Minibinder variants against the cell envelope biogenesis protein LolA

The binder covered a largely polar patch of LolA from Paracoccaceae, formed by the helical stretch near the C-terminus and by neighbouring strands and loops. It was an 89-residue helical minibinder that faced this surface with its first two helices. All structures and binding outcomes here were predicted by computer, and none was measured in an experiment.

Target sequence: MKKIITLLLLMVTPASAEKLSLDAVSSYFNKMTTAEAAFIQSNDDGSQSTGRMYIKRPGRIRFEYDPPNLALVIVGGGQVAVFDPKANAEPIRFPLRQTPLSLVLESTVDLARRDMVLGHKSDGPRTIITLQDPDRAEYGYIQLVFTDDPMQLRQWIVDDNSGNKTQIVLSDWIQDQKMPSILFNIQAEMQKWAN

Starting binder sequence: MEKKEKKKEDLLILMKAMLKVVGEIKKAKKIGDKELAKIYKEEAKEIYKNLMEVLDPDYELDEEEFEIFLKDIGDNLEEYKEEILKEIQ

Structure prediction before any mutation:
């Protein structure tokens, strides 16, 4: 009786609330060639936008915002461009490396061996990783939120170190779809607008 | 749209973008703005890579090939503009 009860207690291990390793997260990004997902964006002012996100790693992302926002954000060629059809103006452009998002868009992601991880913890079934470039800390940080079964990026939060936080919740992931590189070409998109 | 027609459309858009950016490189060099010329040259390199990827999805950038292509476009810019106008038909 006593040994059976002891054995049963030993067999009832707590479900491993094991956080995903930094190597597993690095591999997740390095294995991703193309992907798309639905997103919900929430800003500090309480505003919310939705859309679809398209990724072609390395260094290429496209965000298409649903009405009423209708913005288009293209990341490619080391630049970010924000196209706003309502703003009767050229797209706003700036270098990708001035954003914390650049850290997961590099040709090789190696979180375990680079000095950029500010936090690495579990929160129930989720793993939360906080990244900041130590050489460009003034550009803020990004938090990545993963589930572990399936292993999938579910959310990120960008804090631009100016008091602005942007939360992106991701769903409906599709991977390994063919995506023409032109979708991520800022100059090509500007050319479409000129005509 | 058929895949062949989509490829042609992409090539035309990318070539238009290239001609614009080469024009900007020439303008930047005329006013002595070397940093702006570098920025546009990097944009031209990305466009070149995208052009080649339309033709060969496994294309790997060759820096010397790009430099030769860029010089050819720059030296013959008006001729390339005329050719692009004909293809828009």
């Amino acid at each position: 009786m006593k040994k059976i009860i002891t054995l049963l207690l030993l067999m009832v291990t707590p479900a491993s609330a094991e956080k995903l390793s930094l190597d597993a997260v690095s591999s997740y990004f390095n294995k991703m060639t193309t992907a798309e997902a639905a997103f919900i964006q929430s800003n500090d002012d309480g505003s919310q936008s939705t859309g679809r996100m398209y990724i072609k790693r390395p260094g290429r992302i496209r965000f298409e915002y649903d009405p009423p926002n209708l913005a288009l954000v293209i990341v490619g060629g080391g630049q970010v461009a924000v196209f706003d059809p309502k703003a009767n103006a050229e797209p706003i452009r700036f270098p990708l490396r001035q954003t914390p998002l650049s850290l997961v868009l590099e040709s090789t992601v190696d979180l375990a061996r680079r000095d950029m991880v500010l936090g690495h913890k579990s929160d129930g079934p989720r793993t939360i990783i906080t990244l900041q470039d130590p050489d460009r800390a003034e550009y803020g940080y990004i938090q990545l939120v993963f589930t572990d079964d399936p292993m999938q990026l579910r959310q990120w939060i960008v804090d631009d170190n100016s008091g602005n936080k942007t939360q992106i919740v991701l769903s409906d992931w599709i991977q390994d779809q063919k995506m023409p590189s032109i979708l991520f070409n800022i100059q090509a998109e500007m050319q479409k607008w000129a005509n | 749209m058929e895949k062949k027609e989509k490829k042609k459309e992409d090539l035309l858009i990318l070539m238009k973008a290239m001609l614009k950016v080469v024009g900007e490189i020439k303008k930047a060099k005329k006013i002595g703005d070397k940093e702006l010329a570098k920025i546009y040259k990097e944009e031209a390199k990305e466009i070149y890579k995208n052009l080649m990827e339309v033709l060969d999805p496994d294309y790997e950038l060759d820096e010397e090939e790009f430099e030769i292509f860029l010089k050819d476009i720059g030296d013959n810019l008006e001729e390339y503009k005329e050719e692009i106008l004909k293809e828009i038909q």

In the starting model, binder helix 1 lay along target Ile182, Gln187, Ala188, Gln191 and Lys192, while helix 2 met target Gly77, Arg93, Ser181, Asn185 and Gln187. Each step mutated the current lead, meaning the highest-ranked design so far, and was compared with it.

Step 1 was E46H, in helix 2, and it ranked lower than the starting design. Binder Glu46 had rested against Gly77 in a target loop, and with histidine there the binder could not be placed with confidence. The mutation exchanged a flexible, negatively charged side chain for a mostly neutral ring, and either charge or shape may have mattered. The starting design remained the current lead.

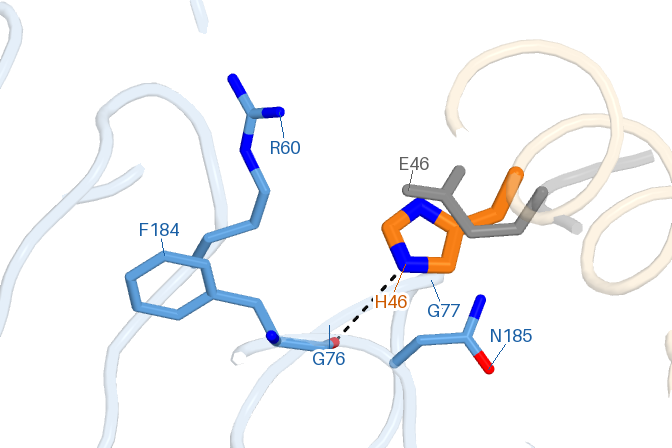
E46H near target Arg60, Gly77 and Asn185, with the old side chain in gray, the new one in orange and target residues in blue. These views use one predicted model apiece and draw its polar contacts as dashes; the description keeps to bonds found in a majority of the models.

Step 2, L14G+E43N+N50Y, ranked far lower and was dropped. Binder Leu14 had touched target Ile182, binder Glu43 had formed a salt bridge with target Arg93 and a hydrogen bond to Gln187, and binder Asn50 had met target Ser181 and hydrogen-bonded to Asn185. No reliable complex emerged for the variant. Glycine removed a hydrophobic side chain, asparagine removed a charge and tyrosine added bulk, so the loss could not be assigned to any one of them.

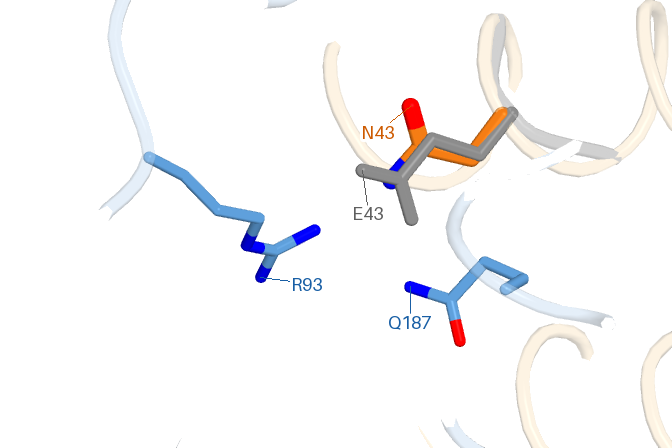
E43N beside target Arg93 and Gln187, overlaid on the earlier design's pose.

A17Q+E43Y+E46Q, in step 3, also ranked far lower. Binder Ala17 in helix 1 had sat against target Gln187, which binder Glu43 reached from helix 2. The variant enlarged both side chains and removed the acids facing target Arg93 and Gly77, and its position on LolA became uncertain. Crowding and lost charge were both plausible causes, and none of the mutations was kept.

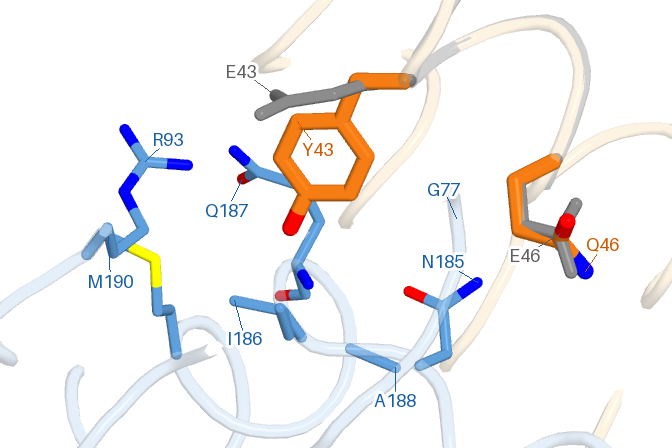
E43Y and E46Q near target Gly77, Arg93 and Gln187, overlaid on the earlier design's pose.

With E42N in step 4, the design ranked higher. This helix 2 position made no lasting contact with the target as either glutamate or asparagine, so the contacts did not explain the gain. Removing a negative charge beside binder Glu43 and Glu46 may have eased repulsion along the helix. The variant became the current lead.

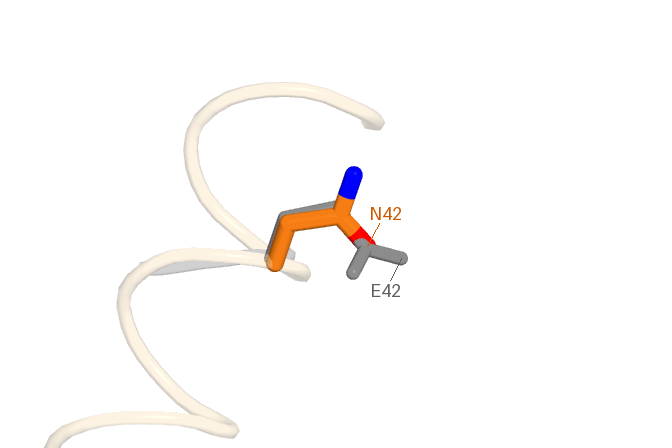
E42N on the binder, with no target residue close enough to be drawn.

Step 5 introduced I13P, which ranked far lower and was discarded. Binder Ile13 had nestled against target Ile182, Ala188 and Lys192, whereas the mutant had no dependable placement. Proline lacks the backbone amide hydrogen that a helix uses for hydrogen bonding, so it probably distorted helix 1 as well as removing nonpolar contact surface.

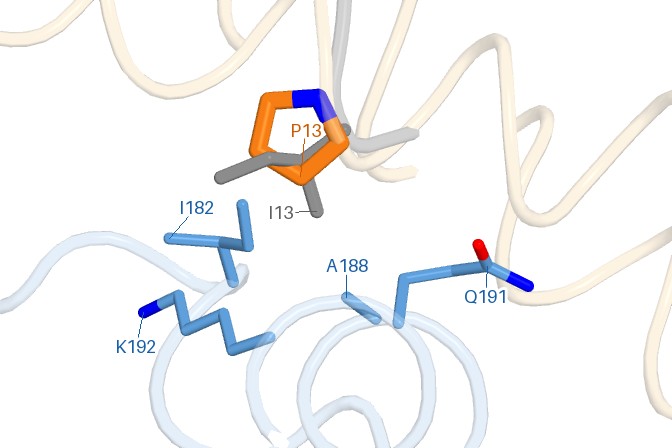
I13P among target Ile182, Ala188, Gln191 and Lys192, overlaid on the earlier design's pose.

In step 6, D10T ranked far lower than the current lead. Binder Asp10, about a turn before Ile13, had leaned on target Ile182 without forming a salt bridge to the target. With threonine the arrangement of the complex was unresolved. The old contact hardly accounted for so large a drop, although threonine's branching next to the backbone may have suited helix 1 poorly. Asp10 stayed.

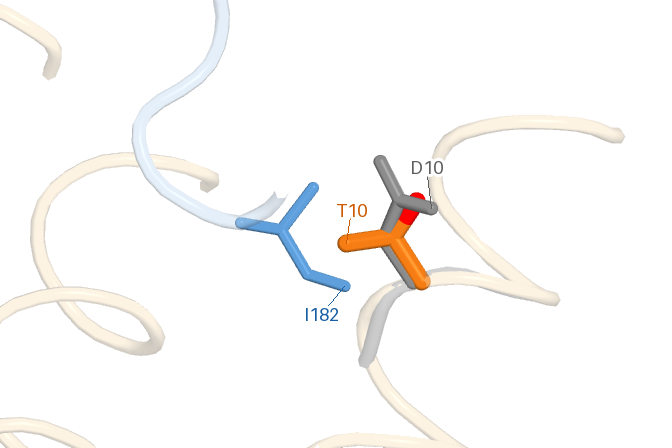
D10T next to target Ile182, overlaid on the earlier design's pose.

Step 7, A17T, ranked far lower as well. The methyl group of binder Ala17 had fitted against target Gln187, and the threonine variant could not be positioned reliably. Because this modest enlargement came alone, it suggested that there was little spare room where helix 1 passed that glutamine. Alanine was retained.

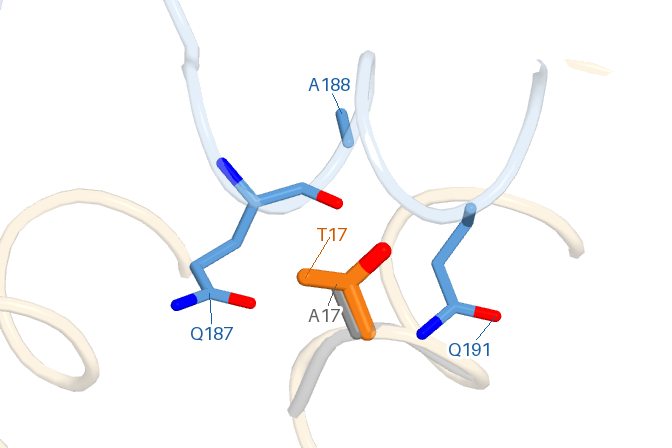
A17T facing target Gln187, Ala188 and Gln191, overlaid on the earlier design's pose.

E43W followed in step 8 and ranked far lower. Binder Glu43 had linked target Arg93 and Gln187, and without it the prediction settled on no clear complex. Tryptophan could neither form the salt bridge nor accept hydrogen bonds as a carboxylate does, and its large ring may also have been hard to accommodate. The current lead was unchanged.

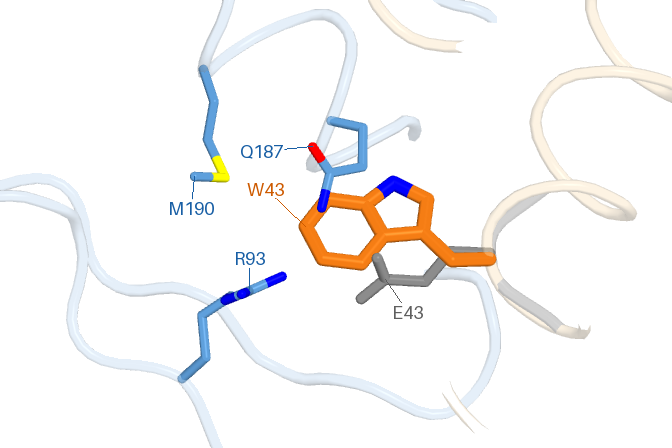
E43W near target Arg93, Gln187 and Met190, overlaid on the earlier design's pose.

Step 9 combined A17P+E43D+I47Y, ranked far lower and was set aside. Binder Ala17, Glu43 and Ile47 had all converged on target Gln187, and the variant's model was too uncertain to show what replaced those contacts. A proline within helix 1, a shorter acid and a bulky ring in helix 2 arrived together, so the result said little about each separately.

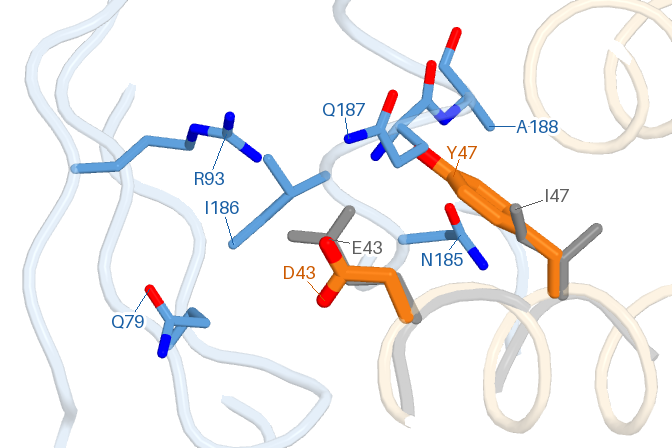
E43D and I47Y near target Arg93, Asn185 and Gln187, overlaid on the earlier design's pose.

In step 10, I47Q ranked far lower and was not kept. Binder Ile47 had offered a nonpolar surface to target Gln187, and no trustworthy binding arrangement was found with glutamine in its place. Even a polar target residue has methylene groups that can lie against a hydrocarbon side chain, and an amide buried beside them may have lacked hydrogen-bond partners.

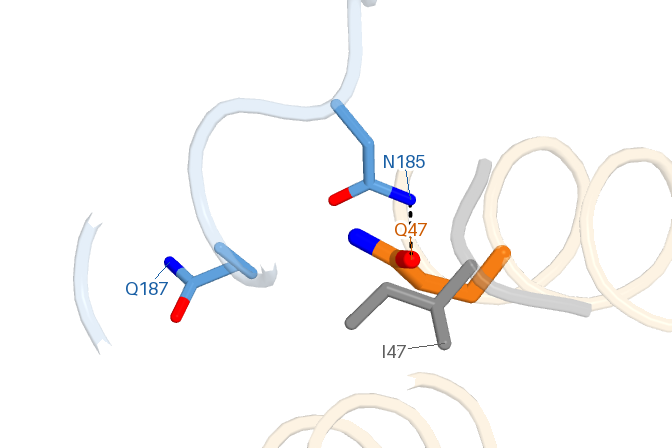
I47Q beside target Asn185 and Gln187.

Step 11 made I47L at the same position, and the design ranked higher. Binder Leu47 kept the contact with target Gln187 and also reached Asn185. Further along, binder Glu53 gained a salt bridge with target Lys56 and settled against Ser181, hydrogen-bonding to its backbone. Leucine matches isoleucine in size and nonpolar character but branches further from the backbone, which probably suited both the site and the helix. I47L joined E42N in the current lead.

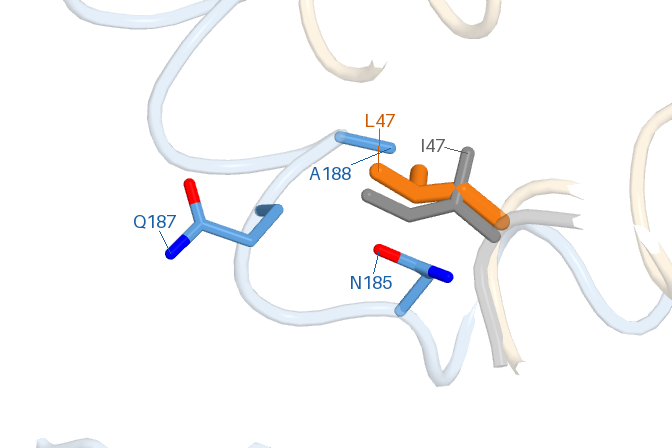
I47L beside target Asn185, Gln187 and Ala188.

A17L+E43Q+E46R, in step 12, ranked far lower and was dropped. Binder Ala17 and Glu43 had flanked target Gln187, while binder Glu46 had only grazed target Gly77 and Asn185. The variant's placement was doubtful. Leucine may have crowded Gln187, glutamine gave up the charge that paired with target Arg93, and arginine brought a positive charge near target Arg60, but these effects could not be separated.

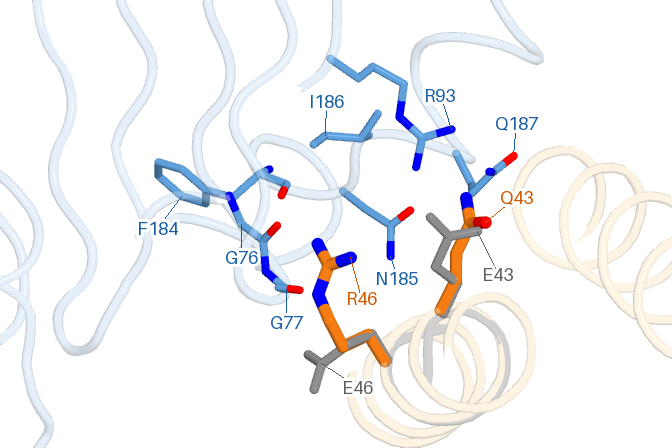
E46R and E43Q near target Gly77, Arg93 and Gln187, overlaid on the earlier design's pose.

Step 13 was K26L+N50D+I84V, and it too ranked far lower. Of these binder residues only Asn50 had steadily engaged the target, at Ser181 and Asn185, whereas binder Lys26 in helix 1 and Ile84 in helix 3 had not. No convincing complex was predicted. Aspartate added a charge and could not donate a side-chain hydrogen bond, which made it a suspect, but the other mutations might have disturbed the binder's own fold. None was carried forward.

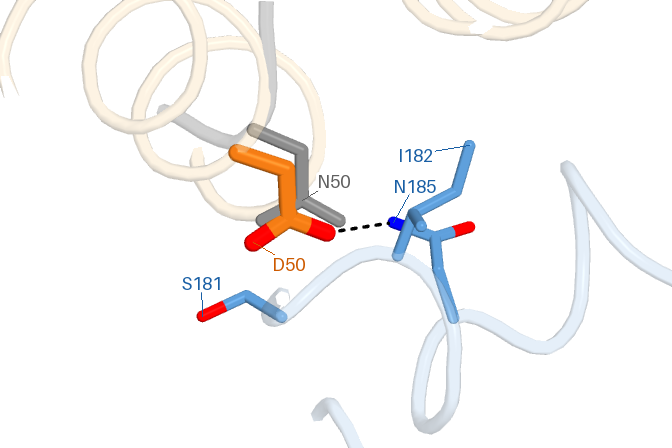
N50D near target Ser181, Ile182 and Asn185.

E43D on its own, in step 14, ranked far higher and entered the current lead. Like the glutamate, binder Asp43 formed a salt bridge with target Arg93 and both touched and hydrogen-bonded to Gln187. Binder Asn42 gained a hydrogen bond to the backbone of target Gly77, and binder Asn50 came to rest against target Asn185, while binder Glu53 lost the contacts it had gained in step 11. The shorter acid may have let helix 2 seat more snugly with its charge pair intact. The same mutation had been part of step 9, which suggested that its companions there caused that drop.

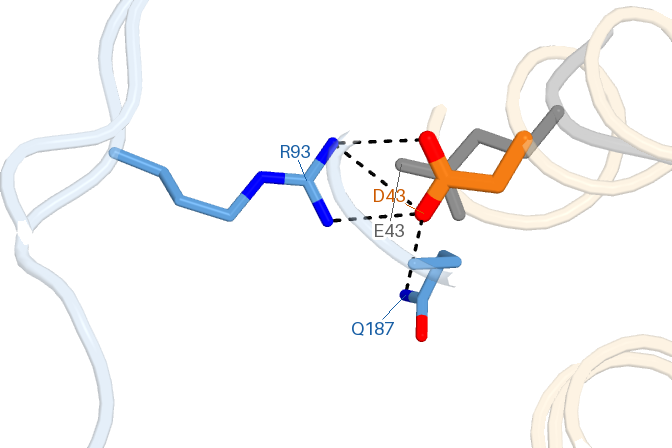
E43D beside target Arg93 and Gln187.

Step 15, I39F+N50T+L61Y, ranked higher. In helix 2, binder Ile39 had only brushed target Arg93, whereas Phe39 lay against it, as aromatic rings often do with arginine. Binder Thr50 kept the contacts with target Ser181 and Asn185, including the hydrogen bond to the latter, and added Ile182. Binder loop position 61 had no steady target contact before or after.

Elsewhere, binder Ile13 regained contact with target Ile182 and binder Glu46 formed a salt bridge with target Arg60, although binder Lys6 came close to the like-charged target Lys192. No single mutation could be credited, and all three passed into the current lead.

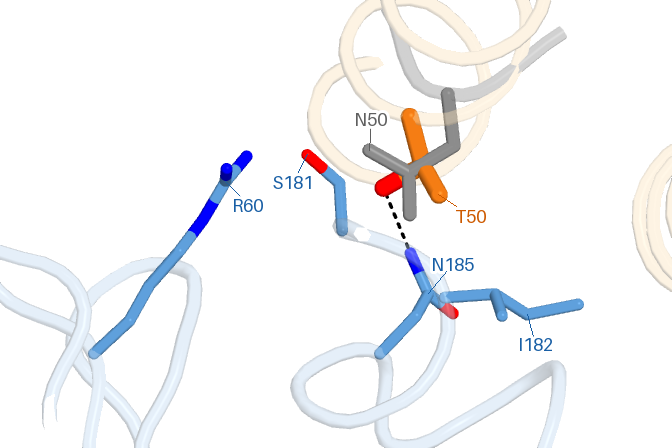
N50T near target Arg60, Ser181, Ile182 and Asn185.

With K20W in step 16, the ranking was essentially unchanged. Binder Lys20 in helix 1 had skimmed target Gln187 and Met190, and tryptophan made fuller contact with Gln187. Binder Glu53 recovered its links to target Lys56 and the Ser181 backbone. However, binder Ile13 lost target Ile182, binder Glu46 lost its salt bridge with target Arg60, and binder Thr50 sat less closely against target Asn185. Gains and losses appeared to cancel, and Lys20 stayed.

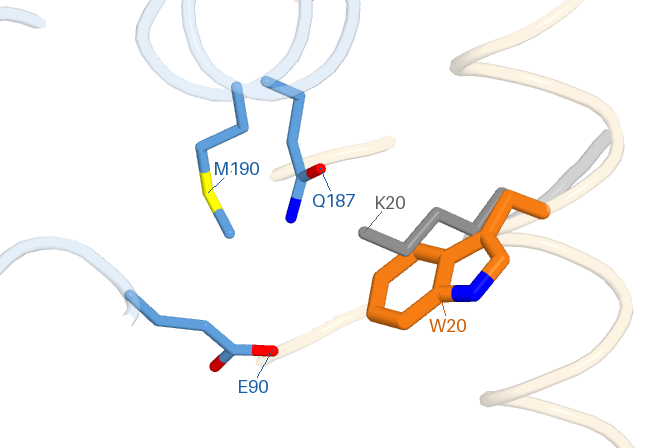
K20W near target Glu90, Gln187 and Met190.

The best design overall was that of step 15, which carried I39F+E42N+E43D+I47L+N50T+L61Y. It ranked far higher than the start, and its interface was predicted with confidence.

Final binder sequence: MEKKEKKKEDLLILMKAMLKVVGEIKKAKKIGDKELAKFYKNDAKELYKTLMEVLDPDYEYDEEEFEIFLKDIGDNLEEYKEEILKEIQ

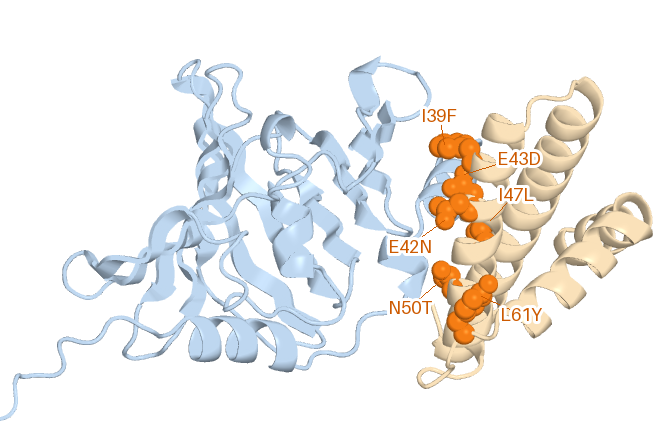
The whole final complex, with the target in pale blue, the binder in pale orange and the side chains that differ from the start as orange spheres.

The predictions favored a binder that closely surrounded target Gln187, with a small alanine at binder position 17, valine at 21, an acid at 43 and an aliphatic residue at 47. The acid also paired with target Arg93, and aspartate ranked far above glutamate, while at 47 leucine ranked above isoleucine. Binder Asp10, Ile13 and Leu14 covered target Ile182. Along helix 2, the favored design had asparagine at 42 for the backbone of target Gly77, and glutamates at 46 and 53 for target Arg60. Phenylalanine at 39 and a compact, hydrogen-bonding threonine at 50 were supported only as part of a combination.

The predictions disfavored proline at binder position 13, threonine at 10 or 17, tryptophan at 43, histidine at 46 and glutamine at 47, each tested alone. More broadly, every variant that replaced Ala17 or removed the acid at 43 or 46 ranked lower, though many carried other mutations too. At the centre of this site, predicted binding improved with small changes of length or branching that preserved a side chain's chemistry.